Q: An arginine sits on a loop of the target, a rhodanese-like domain-containing protein from Gammaproteobacteria, facing a 90-residue minibinder.

Target: MLKSVSDLVAEARAHLRCVDAATALAEIKDNGGTIIDVRELVEVHNLAAPRSLHIPRGILEMKLPEVVSDADHPLYVHCATGGRATLAAQQLQKLGYTQVAVVTCPVARVKEEQELFGD

Starting binder: SEEEEEIAEEFREELEEIREEYTELFEEAESEEEAKEAFLELYDELEEILAEIFNEVGQEIYDELALEFDVVMIPQFAIMKAILAEKANQ

In silico complex, binder last:
């Protein structure tokens, strides 16, 4: 039986740490890690995640090593609802990043938490 | 939905053409830097297509389509990395 896209996401998540936005931001405050928005540019123009480093999914694997060269740097990946971020995080692990988590909540929730966390 | 499927079909051919261009440019590149520059130029073209899709279907439907496109593109990223690694060893 052929696998669905949701099956692939579920399989990838079995090997990934998944957190909500509040947990990710709290951990970043302590560990200095980076939260990455992998949505495409048009989506960010529609609804910004103001404290996320924006690297579109299509160029992520090429661009991220130029910005984060430390394999042990904590990374938190989000997109609109978590599916693309799950697949992206799986690829980042294959690149050698050792501390990759997926933010699985909707991006509107990420934005809300980022605005609150700014205190 | 029938509208969602029709829109996806209209853009599918454009996306496949770009995927083929990626493959050709990566195989023809003489250095890692040349391959990266070619990829970024093609990515600008891809972003325009993605913006058209987003404007047609909106965020919710776009998220579903983008996940399916990502699954299709993952094998191409692996091929790209293998080509780049081979050229870096030359």
């Amino acid at each position: 039986m052929l696998k669905s896209v949701s099956d692939l996401v579920a399989e990838a998540r079995a090997h990934l740490r998944c957190v909500d936005a509040a947990t990710a931001l709290a951990e970043i405050k302590d560990n200095g890690g980076t939260i990455i928005d992998v949505r495409e540019l048009v989506e960010v123009h529609n609804l910004a995640a103001p404290r996320s480093l924006h690297i579109p999914r299509g160029i992520l694997e090429m661009k991220l090593p130029e910005v984060v060269s430390d394999a042990d740097h904590p990374l938190y990946v989000h997109c609109a609802t978590g599916g693309r971020a799950t697949l992206a995080a799986q690829q980042l692990q294959k690149l050698g990043y050792t501390q990759v988590a997926v933010v699985t909540c909707p991006v509107a929730r990420v934005k809300e938490e980022q605005e609150l966390f700014g205190d | 939905s029938e509208e969602e499927e029709e829109i996806a079909e209209e853009f599918r051919e454009e996306l496949e053409e770009i995927r083929e261009e990626y493959t050709e440019l990566f195989e023809e590149a003489e250095s890692e830097e040349e391959a990266k520059e070619a990829f970024l130029e093609l990515y600008d073209e891809l972003e325009e297509i993605l913006a058209e899709i987003f404007n047609e279907v909106g965020q919710e439907i776009y998220d579903e389509l983008a996940l399916e496109f990502d699954v299709v593109m993952i094998p191409q990223f692996a091929i790209m990395k293998a080509i780049l690694a081979e050229k870096a060893n030359q």

How do they meet?

A: That arginine, R57, forms a salt bridge with binder D70, and the binder's second and third helices cover the surrounding surface. All structures and binding changes here are computed, not measured. Each candidate makes replacements in the parent, the best binder so far.

Q: What comes of N to T at position 55 and L to W at position 67?

A: Computed binding goes down sharply. Binder L67 nestles among target V5, V9, G83, R84 and L87, where tryptophan may be too bulky, though the candidate has no reliable pose to inspect.

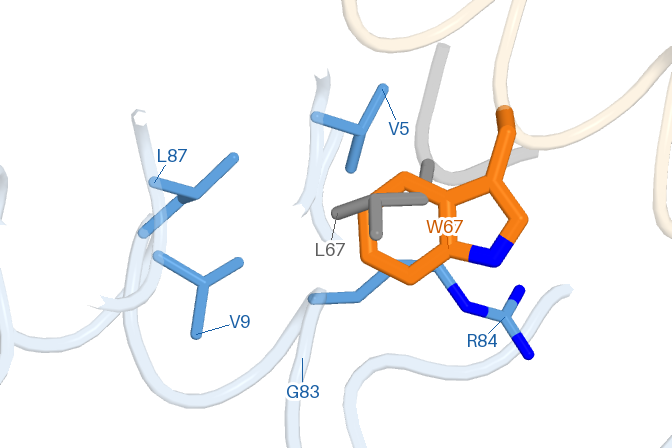
L to W at position 67 near target V5, V9 and L87, with the old side chain gray, the new orange and target residues blue. Dashes in these pictures mark polar contacts in a single prediction; the text follows the consensus of the predictions, so the two can differ.

Q: And F to Y at position 77?

A: Predicted binding holds steady. The ring trades target G58 for E61 and M62, apparently an even exchange, and the parent stays.

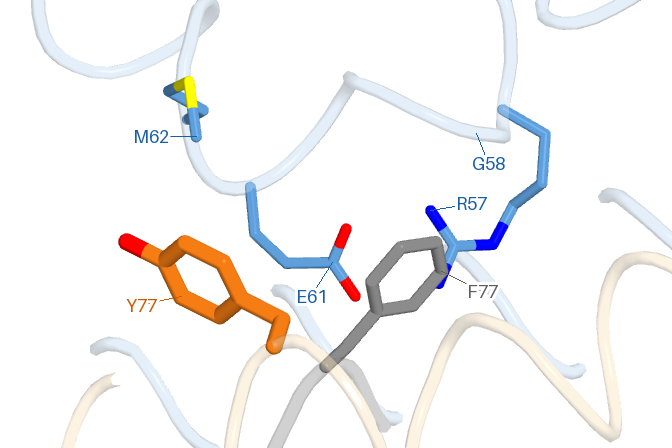
F to Y at position 77 near target G58, E61 and M62.

Q: A to H at position 66, with L to S at position 67?

A: The pair is predicted to impair binding severely, leaving the pose uncertain. Serine probably underfills the leucine's greasy patch, while histidine may crowd target R84.

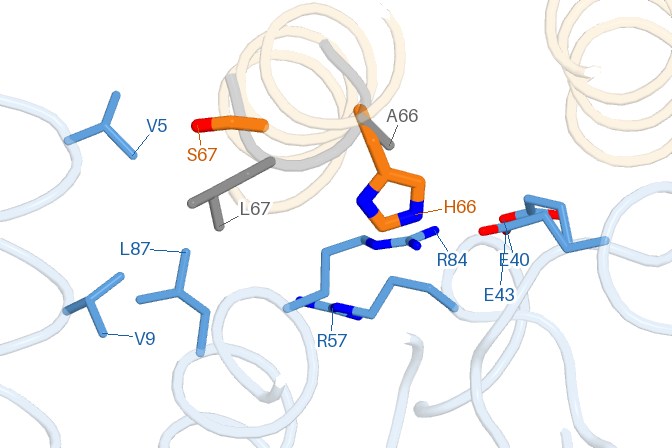
L to S at position 67 and A to H at position 66, overlaid on the parent's pose near target V5, R84 and L87.

Q: A to D at position 66, with F to N at position 77?

A: Computed binding falls steeply, with no dependable pose. The parent's alanine touches target R84 and its phenylalanine G58; making both polar may cost nonpolar contact.

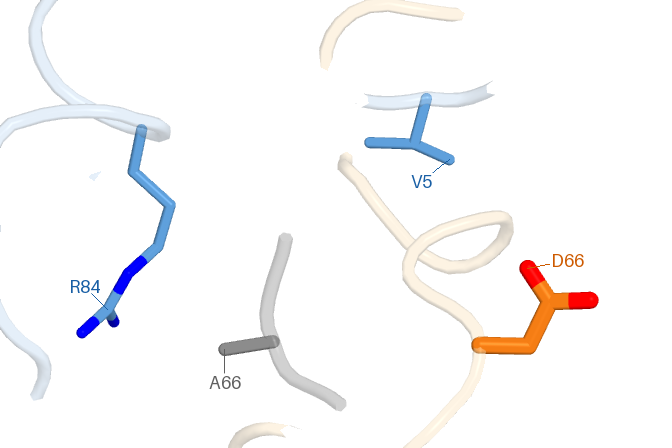
A to D at position 66, overlaid on the parent's pose near target V5 and R84.

Q: F to H at position 39, D to L at position 70 and I to A at position 74?

A: Predicted binding is about unchanged. Leucine gives up the salt bridge but lies against target R57 and E40, alanine loses target L87, and histidine hydrogen-bonds to the target's G58 backbone. Gains may offset losses.

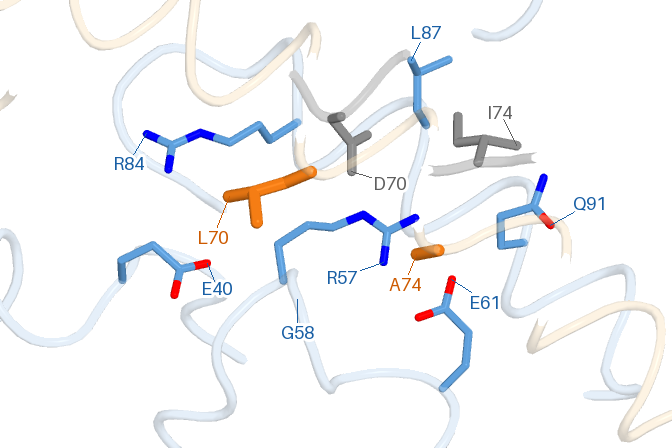
D to L at position 70 and I to A at position 74 near target E40, R57 and L87.

Q: F to E at position 39, A to L at position 51, Y to W at position 62 and F to Y at position 77?

A: Computed binding goes down. Tryptophan hydrogen-bonds to target E43 and leucine keeps V42, but glutamate loses the phenylalanine's contacts with G58 and I59. Charge on that nonpolar surface is one plausible cause.

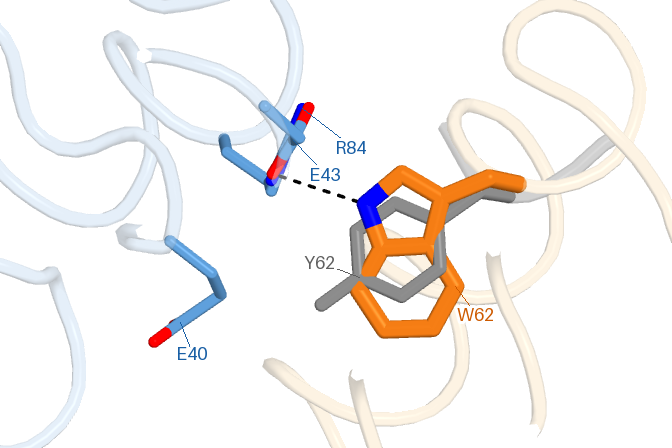
Y to W at position 62 near target E40, E43 and R84.

Q: I to L at position 49, with D to Y at position 63?

A: A large loss of binding is predicted, and the pose is unresolved. Binder I49 has no steady target contact, whereas D63 bonds to target T81 and R84, where a ring may not fit.

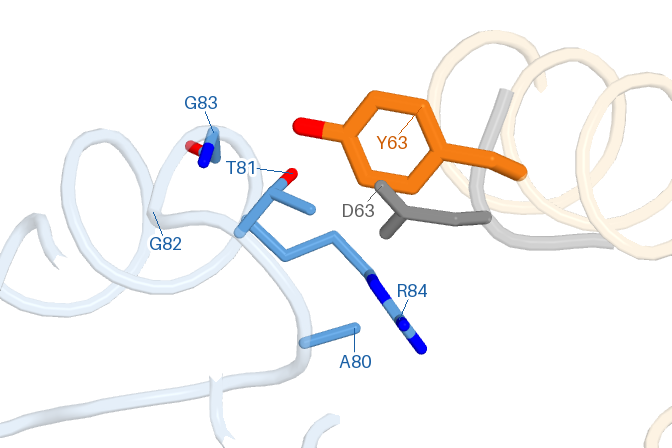
D to Y at position 63, overlaid on the parent's pose near target T81 and R84.

Q: L to Y at position 40, F to Y at position 54 and I to K at position 74?

A: These are predicted to improve binding, and the candidate becomes the parent. Binder Y40 keeps target M62, adds I59 and hydrogen-bonds to E66, a plausible benefit of a larger, polar-tipped ring. Binder Y54 retains target V42, E43 and N46, while the lysine moves from target L87 to Q91, near the like-charged K94. No replacement is tested alone.

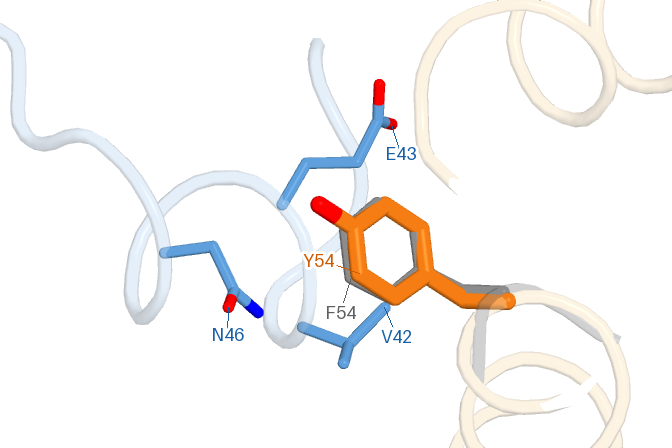
F to Y at position 54 near target V42, E43 and N46.

Q: I to V at position 61, D to E at position 63 and K to Q at position 81?

A: Predicted binding goes down. The glutamate touches target A80 but loses the aspartate's bonds to T81 and R84, which may matter. The other two make little or no target contact.

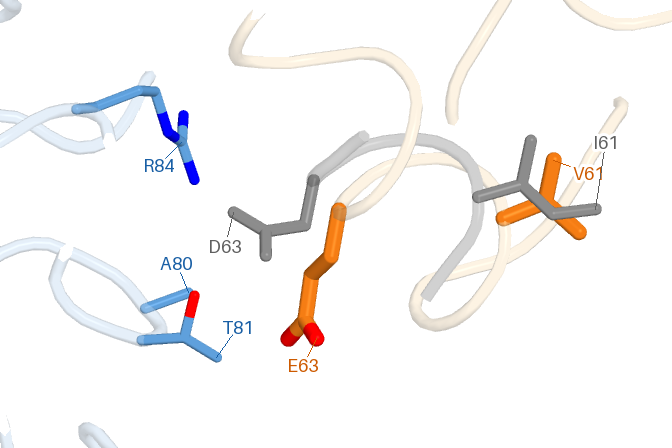
D to E at position 63 and I to V at position 61, with target A80, T81 and R84.

Q: F to L at position 39, Q to N at position 59, A to R at position 66 and E to Y at position 68?

A: Computed binding drops heavily, with no trustworthy pose. Arginine would face target R84, and the shorter asparagine might miss the glutamine's hydrogen bond to target E43.

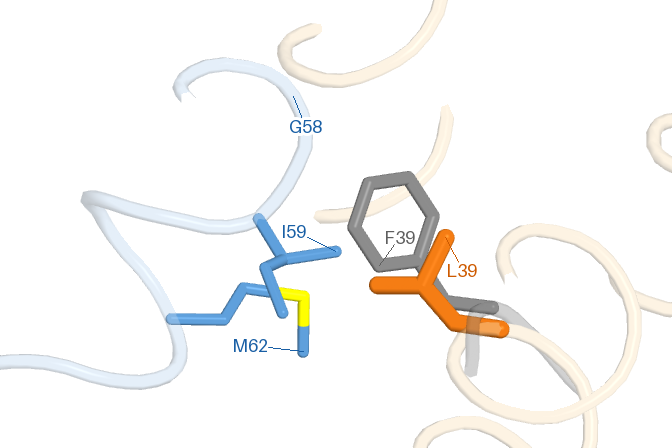
F to L at position 39 near target G58, I59 and M62.

Q: E to Q at position 64 alone?

A: It is predicted to impair binding. Neither side chain steadily touches the target; binder F39 loses target G58, but the contacts offer no clear cause.

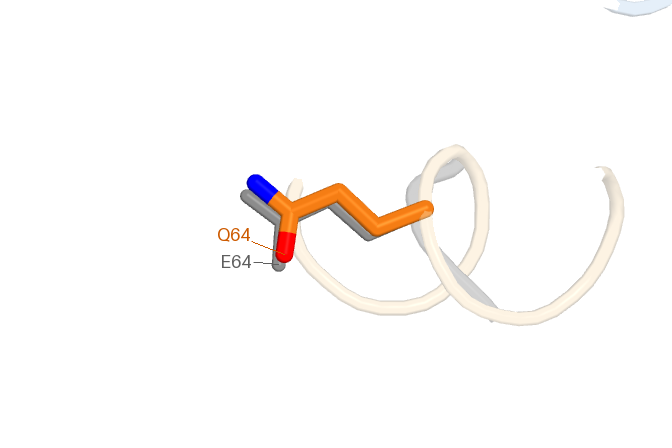
E to Q at position 64, with no target residue close enough to draw.

Q: K to I at position 36, Y to H at position 40, E to D at position 47 and D to N at position 70?

A: Computed binding goes far down, and no pose is convincing. Removing the salt bridges to target E66 and R57 while shrinking the ring on M62 may be too much at once.

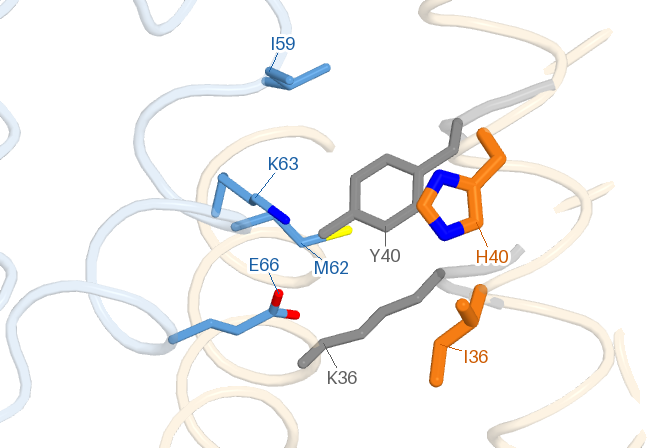
Y to H at position 40 and K to I at position 36, overlaid on the parent's pose near target M62 and E66.

Q: F to L at position 39, with D to N at position 63?

A: Together they are predicted to impair binding. Leucine loses target G58; asparagine hydrogen-bonds to target R84 but gives up the salt bridge and T81. Either could contribute.

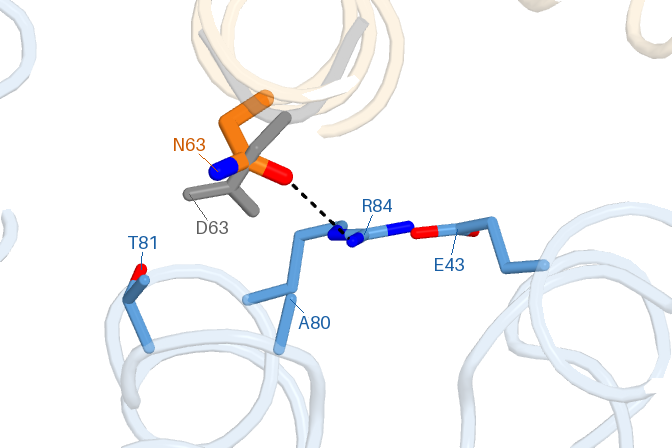
D to N at position 63 near target T81 and R84.

Q: Q to P at position 59, D to E at position 63 and K to I at position 74?

A: Computed binding declines. Glutamate keeps the bonds to target T81 and R84, and isoleucine reaches L87. Proline, however, loses the hydrogen bond to target E43 and may disturb its own helix.

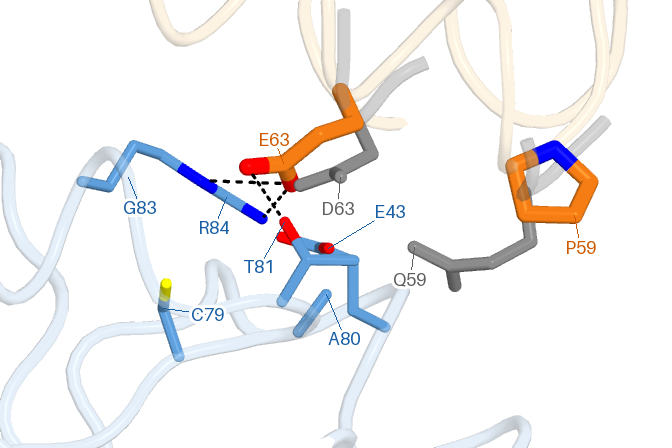
D to E at position 63 and Q to P at position 59 near target E43, T81 and R84.

Q: E to A at position 47, G to S at position 58, D to E at position 63 and K to I at position 74?

A: Computed binding goes up, making this the parent. Alanine removes a negative charge beside target E40, and isoleucine, now against R57 and Q91, removes a positive one near K94. Glutamate keeps its bonds to target T81 and R84; serine has no steady contact. Less repulsion may help, but the previous candidate shares the last two replacements, so the difference presumably lies with alanine, serine or avoiding proline.

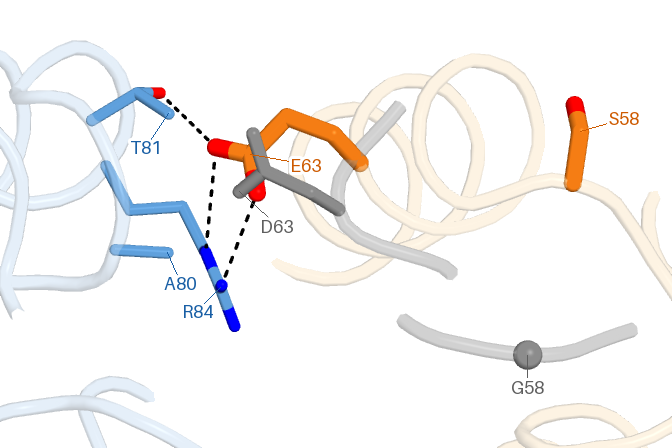
D to E at position 63 and G to S at position 58, with target A80, T81 and R84.

Q: F to Y at position 77, on this parent?

A: Here it is predicted to improve binding, and it is kept. Both rings touch target E61 and M62, so their contacts don't explain the gain. The same replacement is neutral on the starting binder, suggesting that context matters.

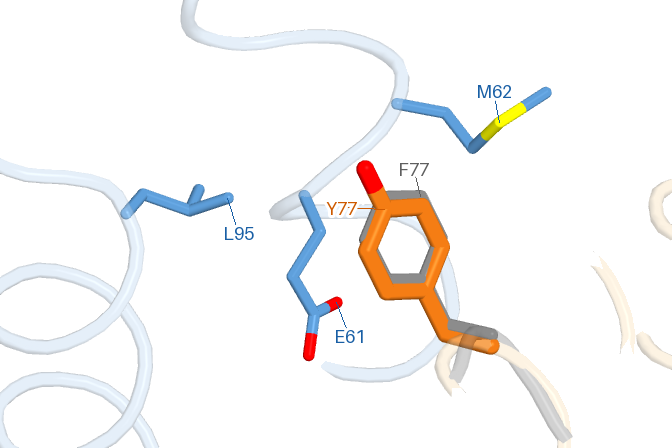
F to Y at position 77 near target E61, M62 and L95.

Q: E to P at position 2, with R to A at position 19?

A: Predicted binding rises, and both carry forward. These first-helix positions have no steady target contact. Binder F69 gains target E40, but any link is unclear.

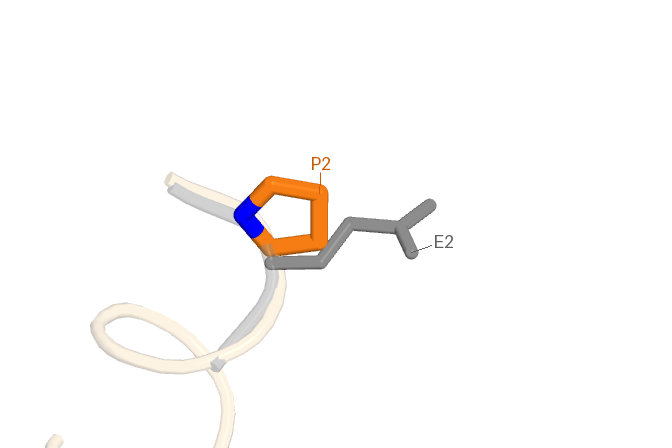
E to P at position 2, with no target residue close enough to draw.

Q: K to N at position 36, Y to W at position 43, Y to Q at position 54 and M to F at position 73?

A: The set is predicted to impair binding greatly, with no credible pose. Binder Y43 hydrogen-bonds to target E40 and fits against P56, G58 and I59, where tryptophan may clash. Glutamine also removes the ring covering target V42.

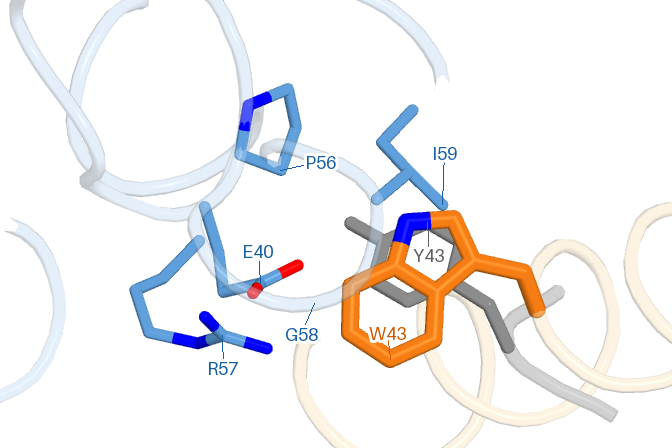
Y to W at position 43, overlaid on the parent's pose near target E40, P56, G58 and I59.

Q: E to R at position 63?

A: Computed binding hardly moves, and the parent stays. Arginine touches target T81, giving up both the salt bridge to R84 and the repulsion from E43, which may cancel.

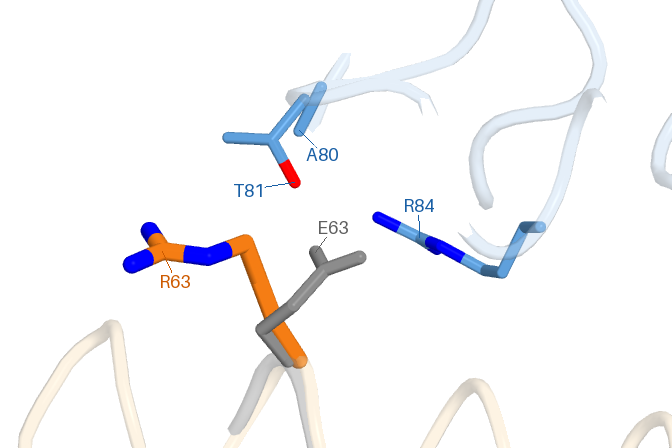
E to R at position 63 near target A80, T81 and R84.

Q: Which design comes out best?

A: The parent carrying P2, A19, Y40, A47, Y54, S58, E63 and Y77, with I74 restored. Its modelled interface is confident, and its predicted binding far exceeds the starting binder's.

Final binder: SPEEEEIAEEFREELEEIAEEYTELFEEAESEEEAKEAFYELYDELAEILAEIYNEVSQEIYEELALEFDVVMIPQYAIMKAILAEKANQ

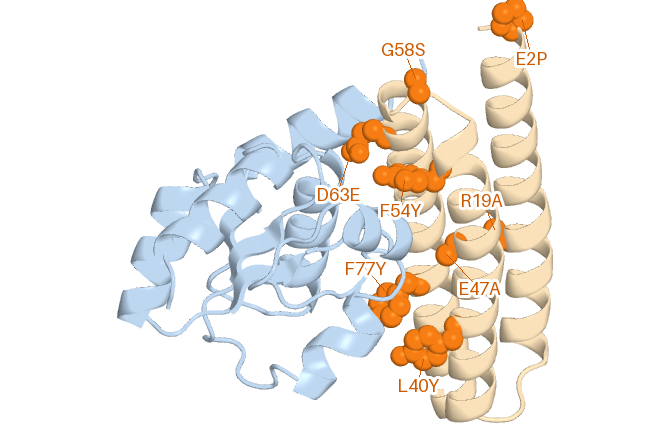
The final complex, with the target pale blue, the binder pale orange and side chains differing from the start as orange spheres.

Q: What does this target want from a binder?

A: The predictions favor aromatic rings at binder positions 39, 40, 43 and 77 around target G58 to M62, and at 54 over target V42. They favor leucine at 67 against target V5, V9 and L87, alanine at 66 beside R84, and an uncharged 47 near E40. Binder Y62 hydrogen-bonds to target E43, while D70 and E63 pair with target R57 and R84, though neither salt bridge appears indispensable.

The predictions discourage much larger or smaller side chains at 67, bulk or charge at 66, a ring at 63 and proline at 59. Those warnings come from combined replacements, so individual blame remains an inference.